Designing a nanobody against a PRD domain-containing protein

The target is a PRD domain-containing protein from Atopobiaceae, possibly a single domain of it.

Target sequence: MERDELDERIEVLRSCGFVDDAQARELEGMAEALVRECGVSRESEVLATLVTHVAAALRRVREGEPITPLAPETLQDVRESPVYEEALRIQRELLDIISTELPDAEKDFVLVHVGGLLLSQANE

Starting nanobody, numbered sequentially along the chain: QVQLQESGGGLVQSGGSLRLSCAASRNFSDALYMGWYRQAPGNQRELVASITSNGITGYVDSVKGRFTISRDIAENTVYLQMNSLNPEDTAVYYCKGLFKEGSFYNFYWGKGTQVTVSS

Predicted starting complex, target first:
């Protein structure tokens, strides 16, 4: 497969020990789902950031290093967003692709990133 | 925020050598990956050489045996020694780094340095 920048990023994350081979394939599946569901370009920096964040979350779970939860006001802003219901649906789809059970704090970060991605498409 | 600055590019005759440097504005103790990439006119940017925080290196086949990546953690600098250069090595060379910033990890690109190999 010809490697684009997103594929290269996932390979770097695997080589750095964030994810193993199976998880790298899950990240690829997650990215494909986001391109399909959000119409986002594979070259999107917002998409690449989300992929990097999930890889980091998988590393944190493996190492027992919890992320500091989002502030309550940030979560409320997300719930009031016009894209909230769609972001929640997509977040659930992504979490089904990732075999590792993420803590609630990590799920919230995924939700915020999906919301941000959806809003970035609305501005185009 | 991390800034990466390449230097050491220039014009060199075929068969010659250059040493590129990439200095980081942030301590390499936070750097998990440093890589050299190149982009020739009309082509996509391609990985040339990489080094991880534990010292594992990788090279694209076209440069194996000719290029060497290394780093000096104390100087926050990664190097690319390029030997036996040929005109096909002509490109803008960029460094890219992955840095830990608190709970997050971010990739940064340098601005690039031109390498031109004449026949």
């Amino acid at each position: 497969m010809e490697r684009d920048e997103l594929d290269e990023r996932i390979e770097v994350l695997r080589s750095c020990g964030f994810v193993d081979d199976a998880q790298a394939r899950e990240l690829e599946g997650m990215a494909e789902a986001l391109v399909r569901e959000c119409g986002v370009s594979r070259e999107s920096e917002v998409l690449a950031t989300l992929v990097t964040h999930v890889a980091a979350a998988l590393r944190r779970v493996r190492e027992g290093e919890p992320i500091t939860p989002l502030a309550p006001e940030t979560l409320q802003d997300v719930r009031e967003s016009p894209v909230y219901e769609e972001a929640l649906r997509i977040q659930r789809e992504l979490l089904d692709i990732i075999s590792t059970e993420l803590p609630d704090a990590e799920k919230d970060f995924v939700l915020v990133h999906v919301g941000g991605l959806l809003l970035s498409q609305a501005n185009e | 925020q991390v800034q990466l600055q390449e230097s050491g590019g220039g014009l060199v005759q075929s068969g010659g050598s250059l040493r590129l440097s990439c200095a980081a504005s942030r301590n390499f103790s936070d750097a998990l990956y440093m890589g050299w990439y190149r982009q020739a006119p009309g082509n996509q940017r391609e990985l040339v050489a990489s080094i991880t925080s534990n010292g594992i290196t990788g090279y694209v086949d076209s440069v194996k045996g000719r290029f060497t990546i290394s780093r000096d953690i104390a100087e926050n600098t990664v190097y690319l020694q390029m030997n036996s250069l040929n005109p096909e090595d002509t490109a803008v060379y960029y460094c890219k780094g992955l840095f830990k910033e608190g709970s997050f990890y971010n990739f940064y690109w340098g601005k690039g340095t031109q390498v031109t190999v004449s026949s």

All structures and binding effects here are computed rather than measured, and may be mistaken.

Problem. The starting design is the first parent. How does it respond to L32P in CDR1 with L98Y and F107M in CDR3?

Solution. The variant is predicted to bind far worse, and the parent stays. In the parent, L32 and L98 rest on the target's F18, and F107 on its R9 and V12. The variant cannot be placed reliably, so its contacts are unknown, but reshaping all three side chains may spoil this hydrophobic fit.

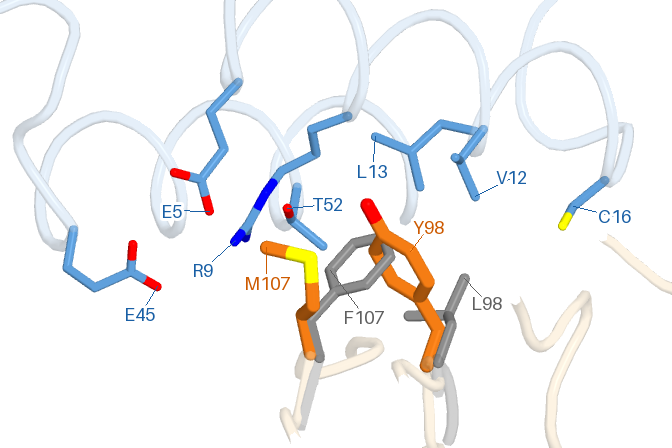
L98Y and F107M on the parent's pose, with old side chains gray, new ones orange and target residues, including R9, V12 and L13, blue. These views use one predicted model apiece and draw its polar contacts as dashes; the text goes by what most predictions agree on, which may be fewer bonds.

Problem. What do L98V and F104L, both in CDR3, do?

Solution. Predicted affinity decreases sharply, and neither is kept. The parent's F104 lies against the target's H53 and F109. No dependable binding mode emerges, perhaps because two smaller nonpolar side chains cover less surface.

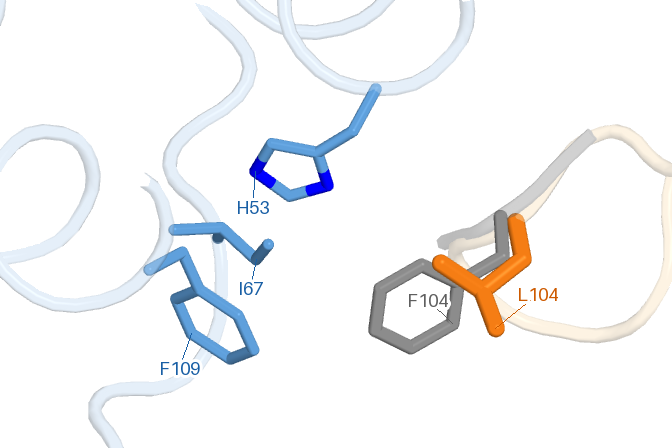
F104L on the parent's pose, near target H53, I67 and F109.

Problem. How does F104L fare alongside L32Y and L98S?

Solution. This is a much poorer predicted binder, so the parent stands. Both leucines touching the target's F18 become hydroxyl-bearing residues, which may suit that greasy ring less well. With the binder's position uncertain, no single mutation can be blamed.

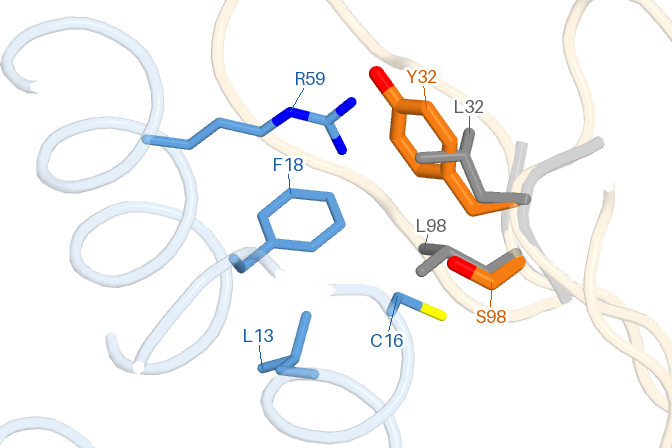
L32Y and L98S on the parent's pose, near target L13, C16 and F18.

Problem. What follows from Y33W in CDR1 and F107W in CDR3?

Solution. The pair is predicted to stabilize the complex greatly and gives the new parent. W107 keeps the contacts with target R9 and V12, adds L13 and hydrogen-bonds to T52. An indole offers both a broad face and an NH donor, which plausibly suits this partly polar patch. W33 touches target V12 but gives up the tyrosine's contact with C16.

In the framework, the binder's W109 gains a hydrogen bond to target E45, while its Y37 and K96 lose their hydrogen bond and salt bridge to target E8. Either tryptophan, or both, could account for the improvement.

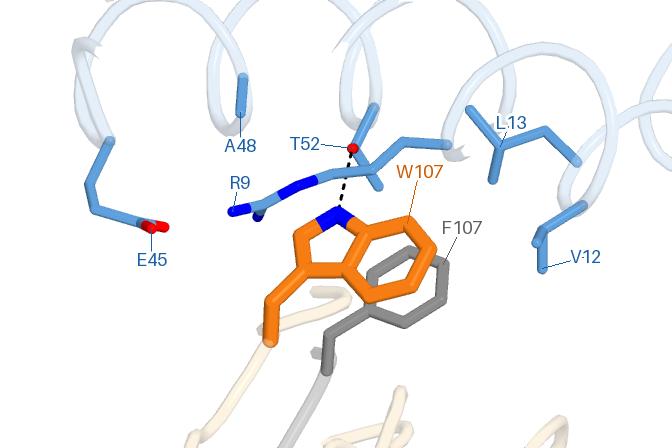
F107W near target R9, V12, L13 and T52.

Problem. With both tryptophans in place, what do the CDR3 mutations S103N and Y105P do?

Solution. The variant is predicted to bind better and becomes the parent. Like serine, N103 touches target I67 and hydrogen-bonds through the backbone to R60. P105 retains the tyrosine's contacts with target F18 and A56, and adds T52 and a backbone hydrogen bond to H53. The binder's F104 now reaches target I67, and its N106 hydrogen-bonds to H53. Proline restricts the backbone and may hold the loop in a fitting shape, although this step does not separate the two mutations.

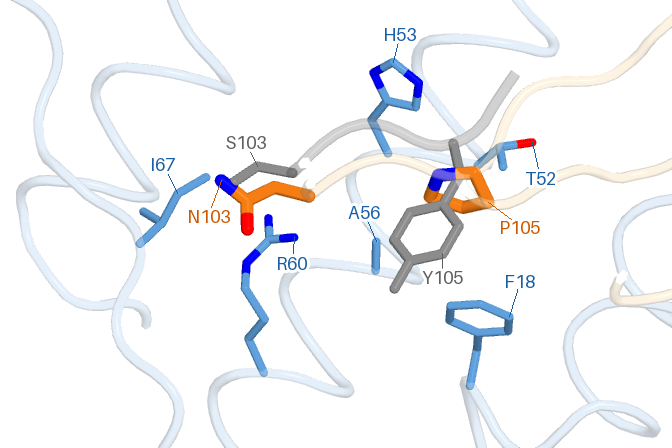
Y105P and S103N near target F18, T52, H53, A56, R60 and I67.

Problem. How does this parent take L32M, L98R and N103E?

Solution. A far weaker binder is expected, and the parent is retained. L98 now only grazes target V12, L13 and T52, but arginine would bring a bulky charge to that mostly nonpolar spot. The contacts of L32 with target F18 and of N103 with R60 and I67 are also at stake. The variant has no trustworthy placement, so the cause is unclear.

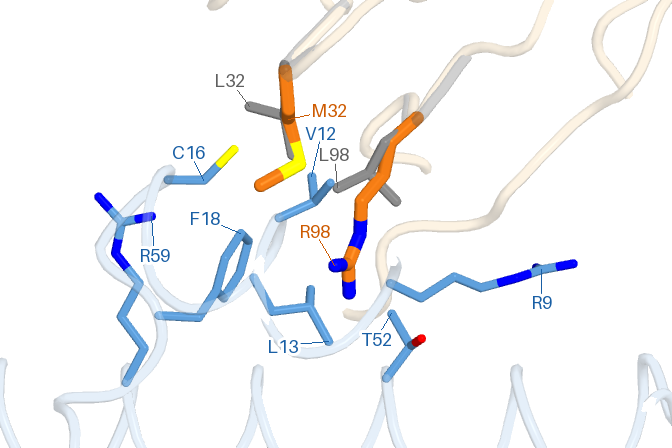
L98R and L32M on the parent's pose, near target V12, L13, F18 and T52.

Problem. What is the effect of N103K with P105G?

Solution. They are predicted to destabilize the complex severely and are dropped. No binding mode can be trusted. Glycine removes the ring lying on target F18, T52 and A56 and probably loosens the loop, while lysine may be repelled by target R60.

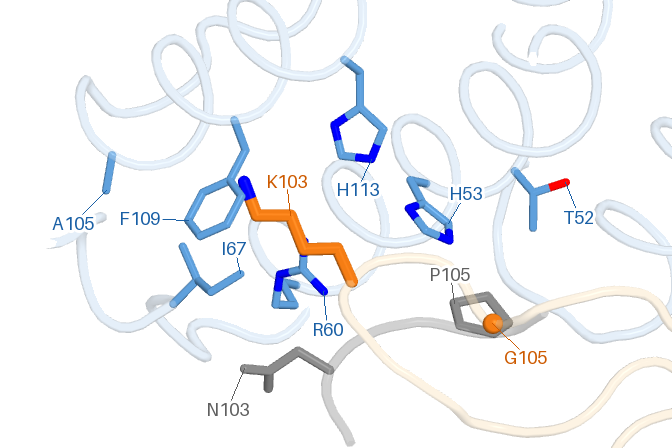
P105G and N103K on the parent's pose, near target T52, H53, R60 and I67.

Problem. What happens with L98S, P105A and N106D?

Solution. Predicted affinity decreases steeply, leaving the parent unchanged. The variant's contacts are unresolved. Serine and alanine offer less nonpolar surface, and aspartate cannot donate a hydrogen bond as asparagine can, which might matter beside target H53.

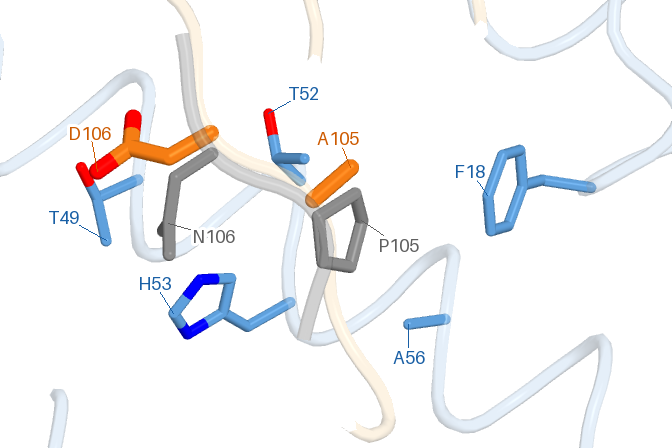
P105A and N106D on the parent's pose, near target F18, T52, H53 and A56.

Problem. How do F104D, P105V and W107F fare together?

Solution. The variant is predicted to bind much worse and is discarded. D104 touches and hydrogen-bonds to target H53 but leaves I67 and F109. V105 holds target F18 and T52, loses A56, and moves its backbone hydrogen bond from H53 to T52. F107 still covers the tryptophan's patch but has no donor for target T52, and the binder's N106 lets go of H53.

New contacts, from binder T52 to target C16 and binder L98 to target L13, apparently do not compensate. Any of the three mutations could be responsible.

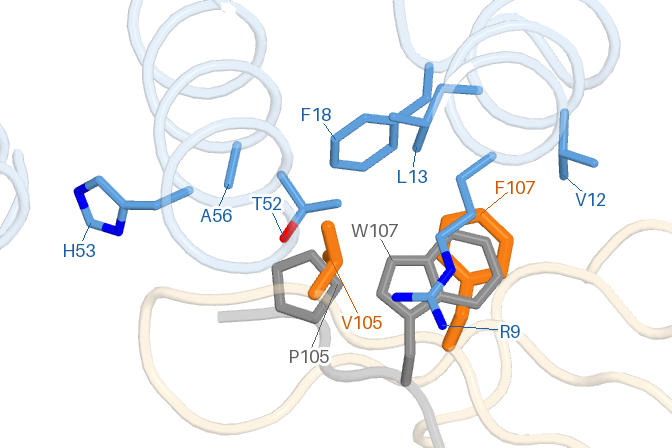
W107F and P105V near target R9, V12, L13, F18 and T52.

Problem. What comes of two histidines, F104H and N106H?

Solution. The result is a far poorer predicted binder, so the parent remains. H104 keeps only target H53, losing I67 and F109, and H106 makes no lasting contact where asparagine bonded to H53. The binder's P105 also loses target A56 and its backbone bond to H53. The loop seems to surrender contacts without gaining replacements.

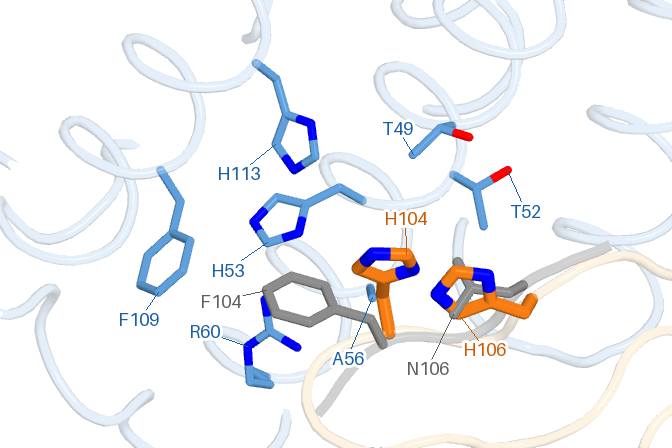
F104H and N106H near target T52, H53, R60 and F109.

Problem. What do L98G and F104P do?

Solution. They are predicted to destabilize the complex greatly, and neither is carried forward. The binder finds no clear position. Glycine frees the backbone at 98, while a proline next to P105 may distort the loop and removes the ring touching target H53, I67 and F109.

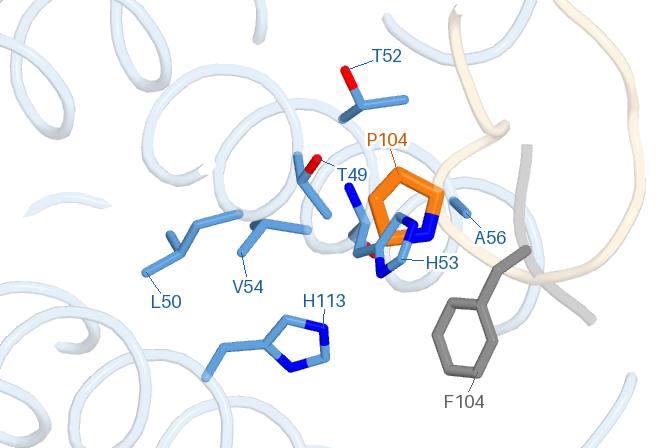
F104P on the parent's pose, near target T52, H53 and A56.

Problem. How does the parent respond to N106K and W107S?

Solution. This variant is expected to be a much weaker binder and is set aside. Its placement is uncertain, but serine is probably too small to cover target R9, V12 and T52, and lysine may not reproduce the asparagine's bond to H53.

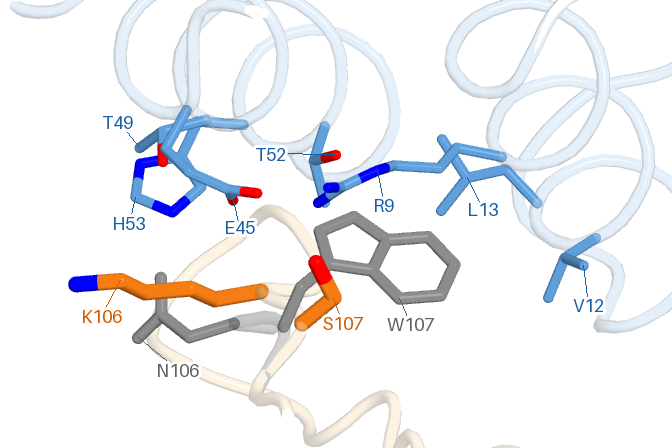
W107S and N106K on the parent's pose, near target R9, V12, T52 and H53.

Problem. What about two isoleucines, L32I and W107I?

Solution. Predicted affinity decreases greatly, and the parent is kept. No reliable complex emerges. Isoleucine lacks the indole's flat face and its donor for target T52, so hydrophobicity alone may not suffice at 107. Its branching could also disturb the fit of position 32 on target F18.

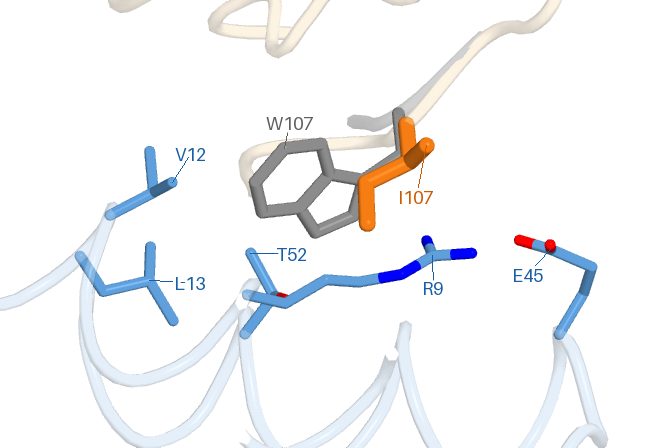
W107I on the parent's pose, near target R9, V12, L13 and T52.

Problem. What is the result of L32V with P105M?

Solution. The variant is predicted to bind far worse and is not adopted. Both new residues touch target F18, but M105 loses T52, A56 and the backbone bond to H53. The binder shifts: its N103 meets target F109, its F104 leaves H53 and I67, and its N106 loses H53. This fits the idea that proline helps position the loop, though L32V may contribute.

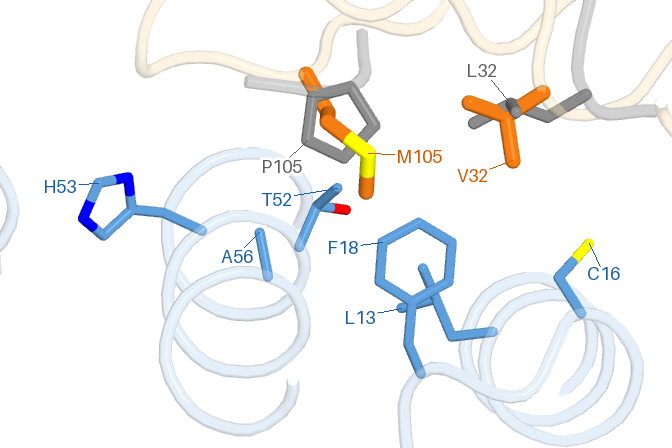
P105M and L32V near target F18, T52, H53 and A56.

Problem. What happens when F104D accompanies F28L in CDR1 and N54G in CDR2?

Solution. The combination is predicted to stabilize the complex and becomes the parent. D104 trades target I67 and F109 for a salt bridge with R60, a hydrogen bond to H53, and contact with H53 and A56. Charge pairing may outweigh these losses and others: the binder's P105 leaves A56, and both P105 and N106 lose their bonds to H53.

The salt bridge was absent when F104D came with P105V and W107F, so the aspartate's value may depend on its neighbors. Binder positions 28 and 54 make no persistent target contact before or after, but indirect effects remain possible.

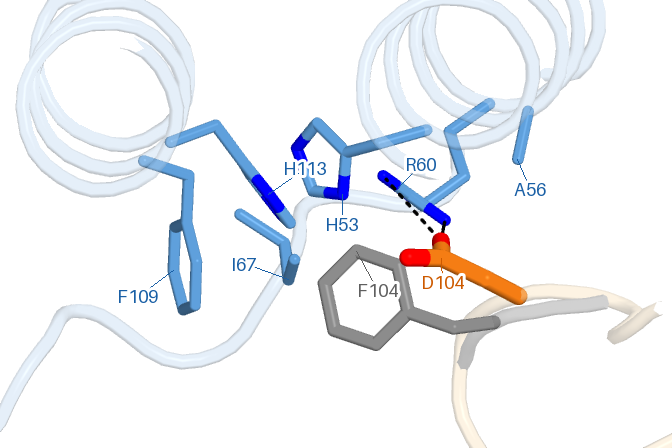
F104D near target H53, A56, R60, I67 and F109.

Problem. How does this parent fare with L32I and P105S?

Solution. It becomes a much poorer predicted binder, and both mutations are rejected. The new contacts cannot be established. Both original residues touch target F18, and P105 also touches T52, so a changed shape at 32 and a flexible, polar serine may weaken that packing.

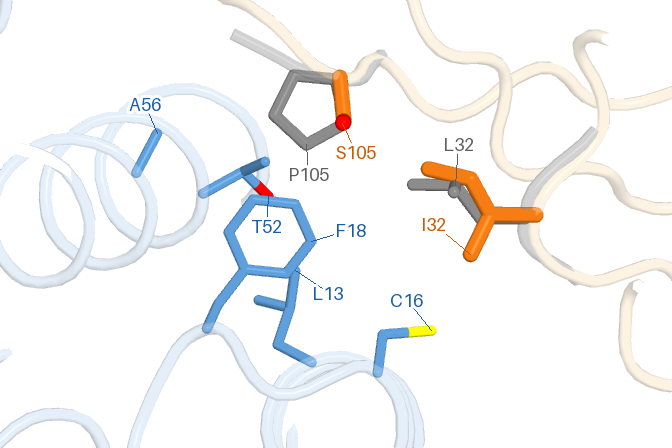
P105S and L32I on the parent's pose, near target F18, T52 and A56.

The best design overall carries F28L, Y33W, N54G, S103N, F104D, Y105P and F107W. It is predicted to bind far better than the start, with a confidently modelled interface.

Final sequence: QVQLQESGGGLVQSGGSLRLSCAASRNLSDALWMGWYRQAPGNQRELVASITSGGITGYVDSVKGRFTISRDIAENTVYLQMNSLNPEDTAVYYCKGLFKEGNDPNWYWGKGTQVTVSS

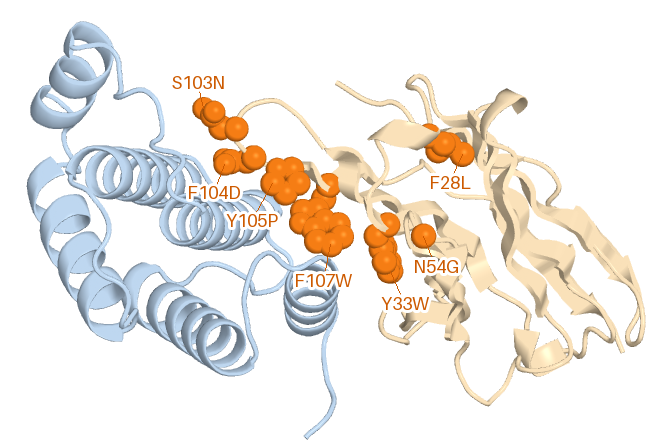
The final complex, with the target pale blue, the binder pale orange and side chains that differ from the start as orange spheres.

The predictions favor nonpolar cover for the target's V12, L13 and F18, with polar partners around it. On the binder, that means tryptophan at 107, spanning target R9, V12 and L13 and bonding to T52, tryptophan at 33 on V12, and leucine at 32 and proline at 105 on F18. Aspartate at 104 appears to suit target H53 and R60 when it can form the salt bridge, while N103 touches I67 and bonds to R60 through the backbone. In the final model, the binder's framework Y37 and W109 hydrogen-bond to target E8 and E45, and its K96 pairs with E5, although close to the like-charged R9.

The predictions disfavor shrinking W107, replacing P105, or changing L32, L98 or N106. Since every step combined mutations, these preferences are inferred from combinations, and none is established for a single residue.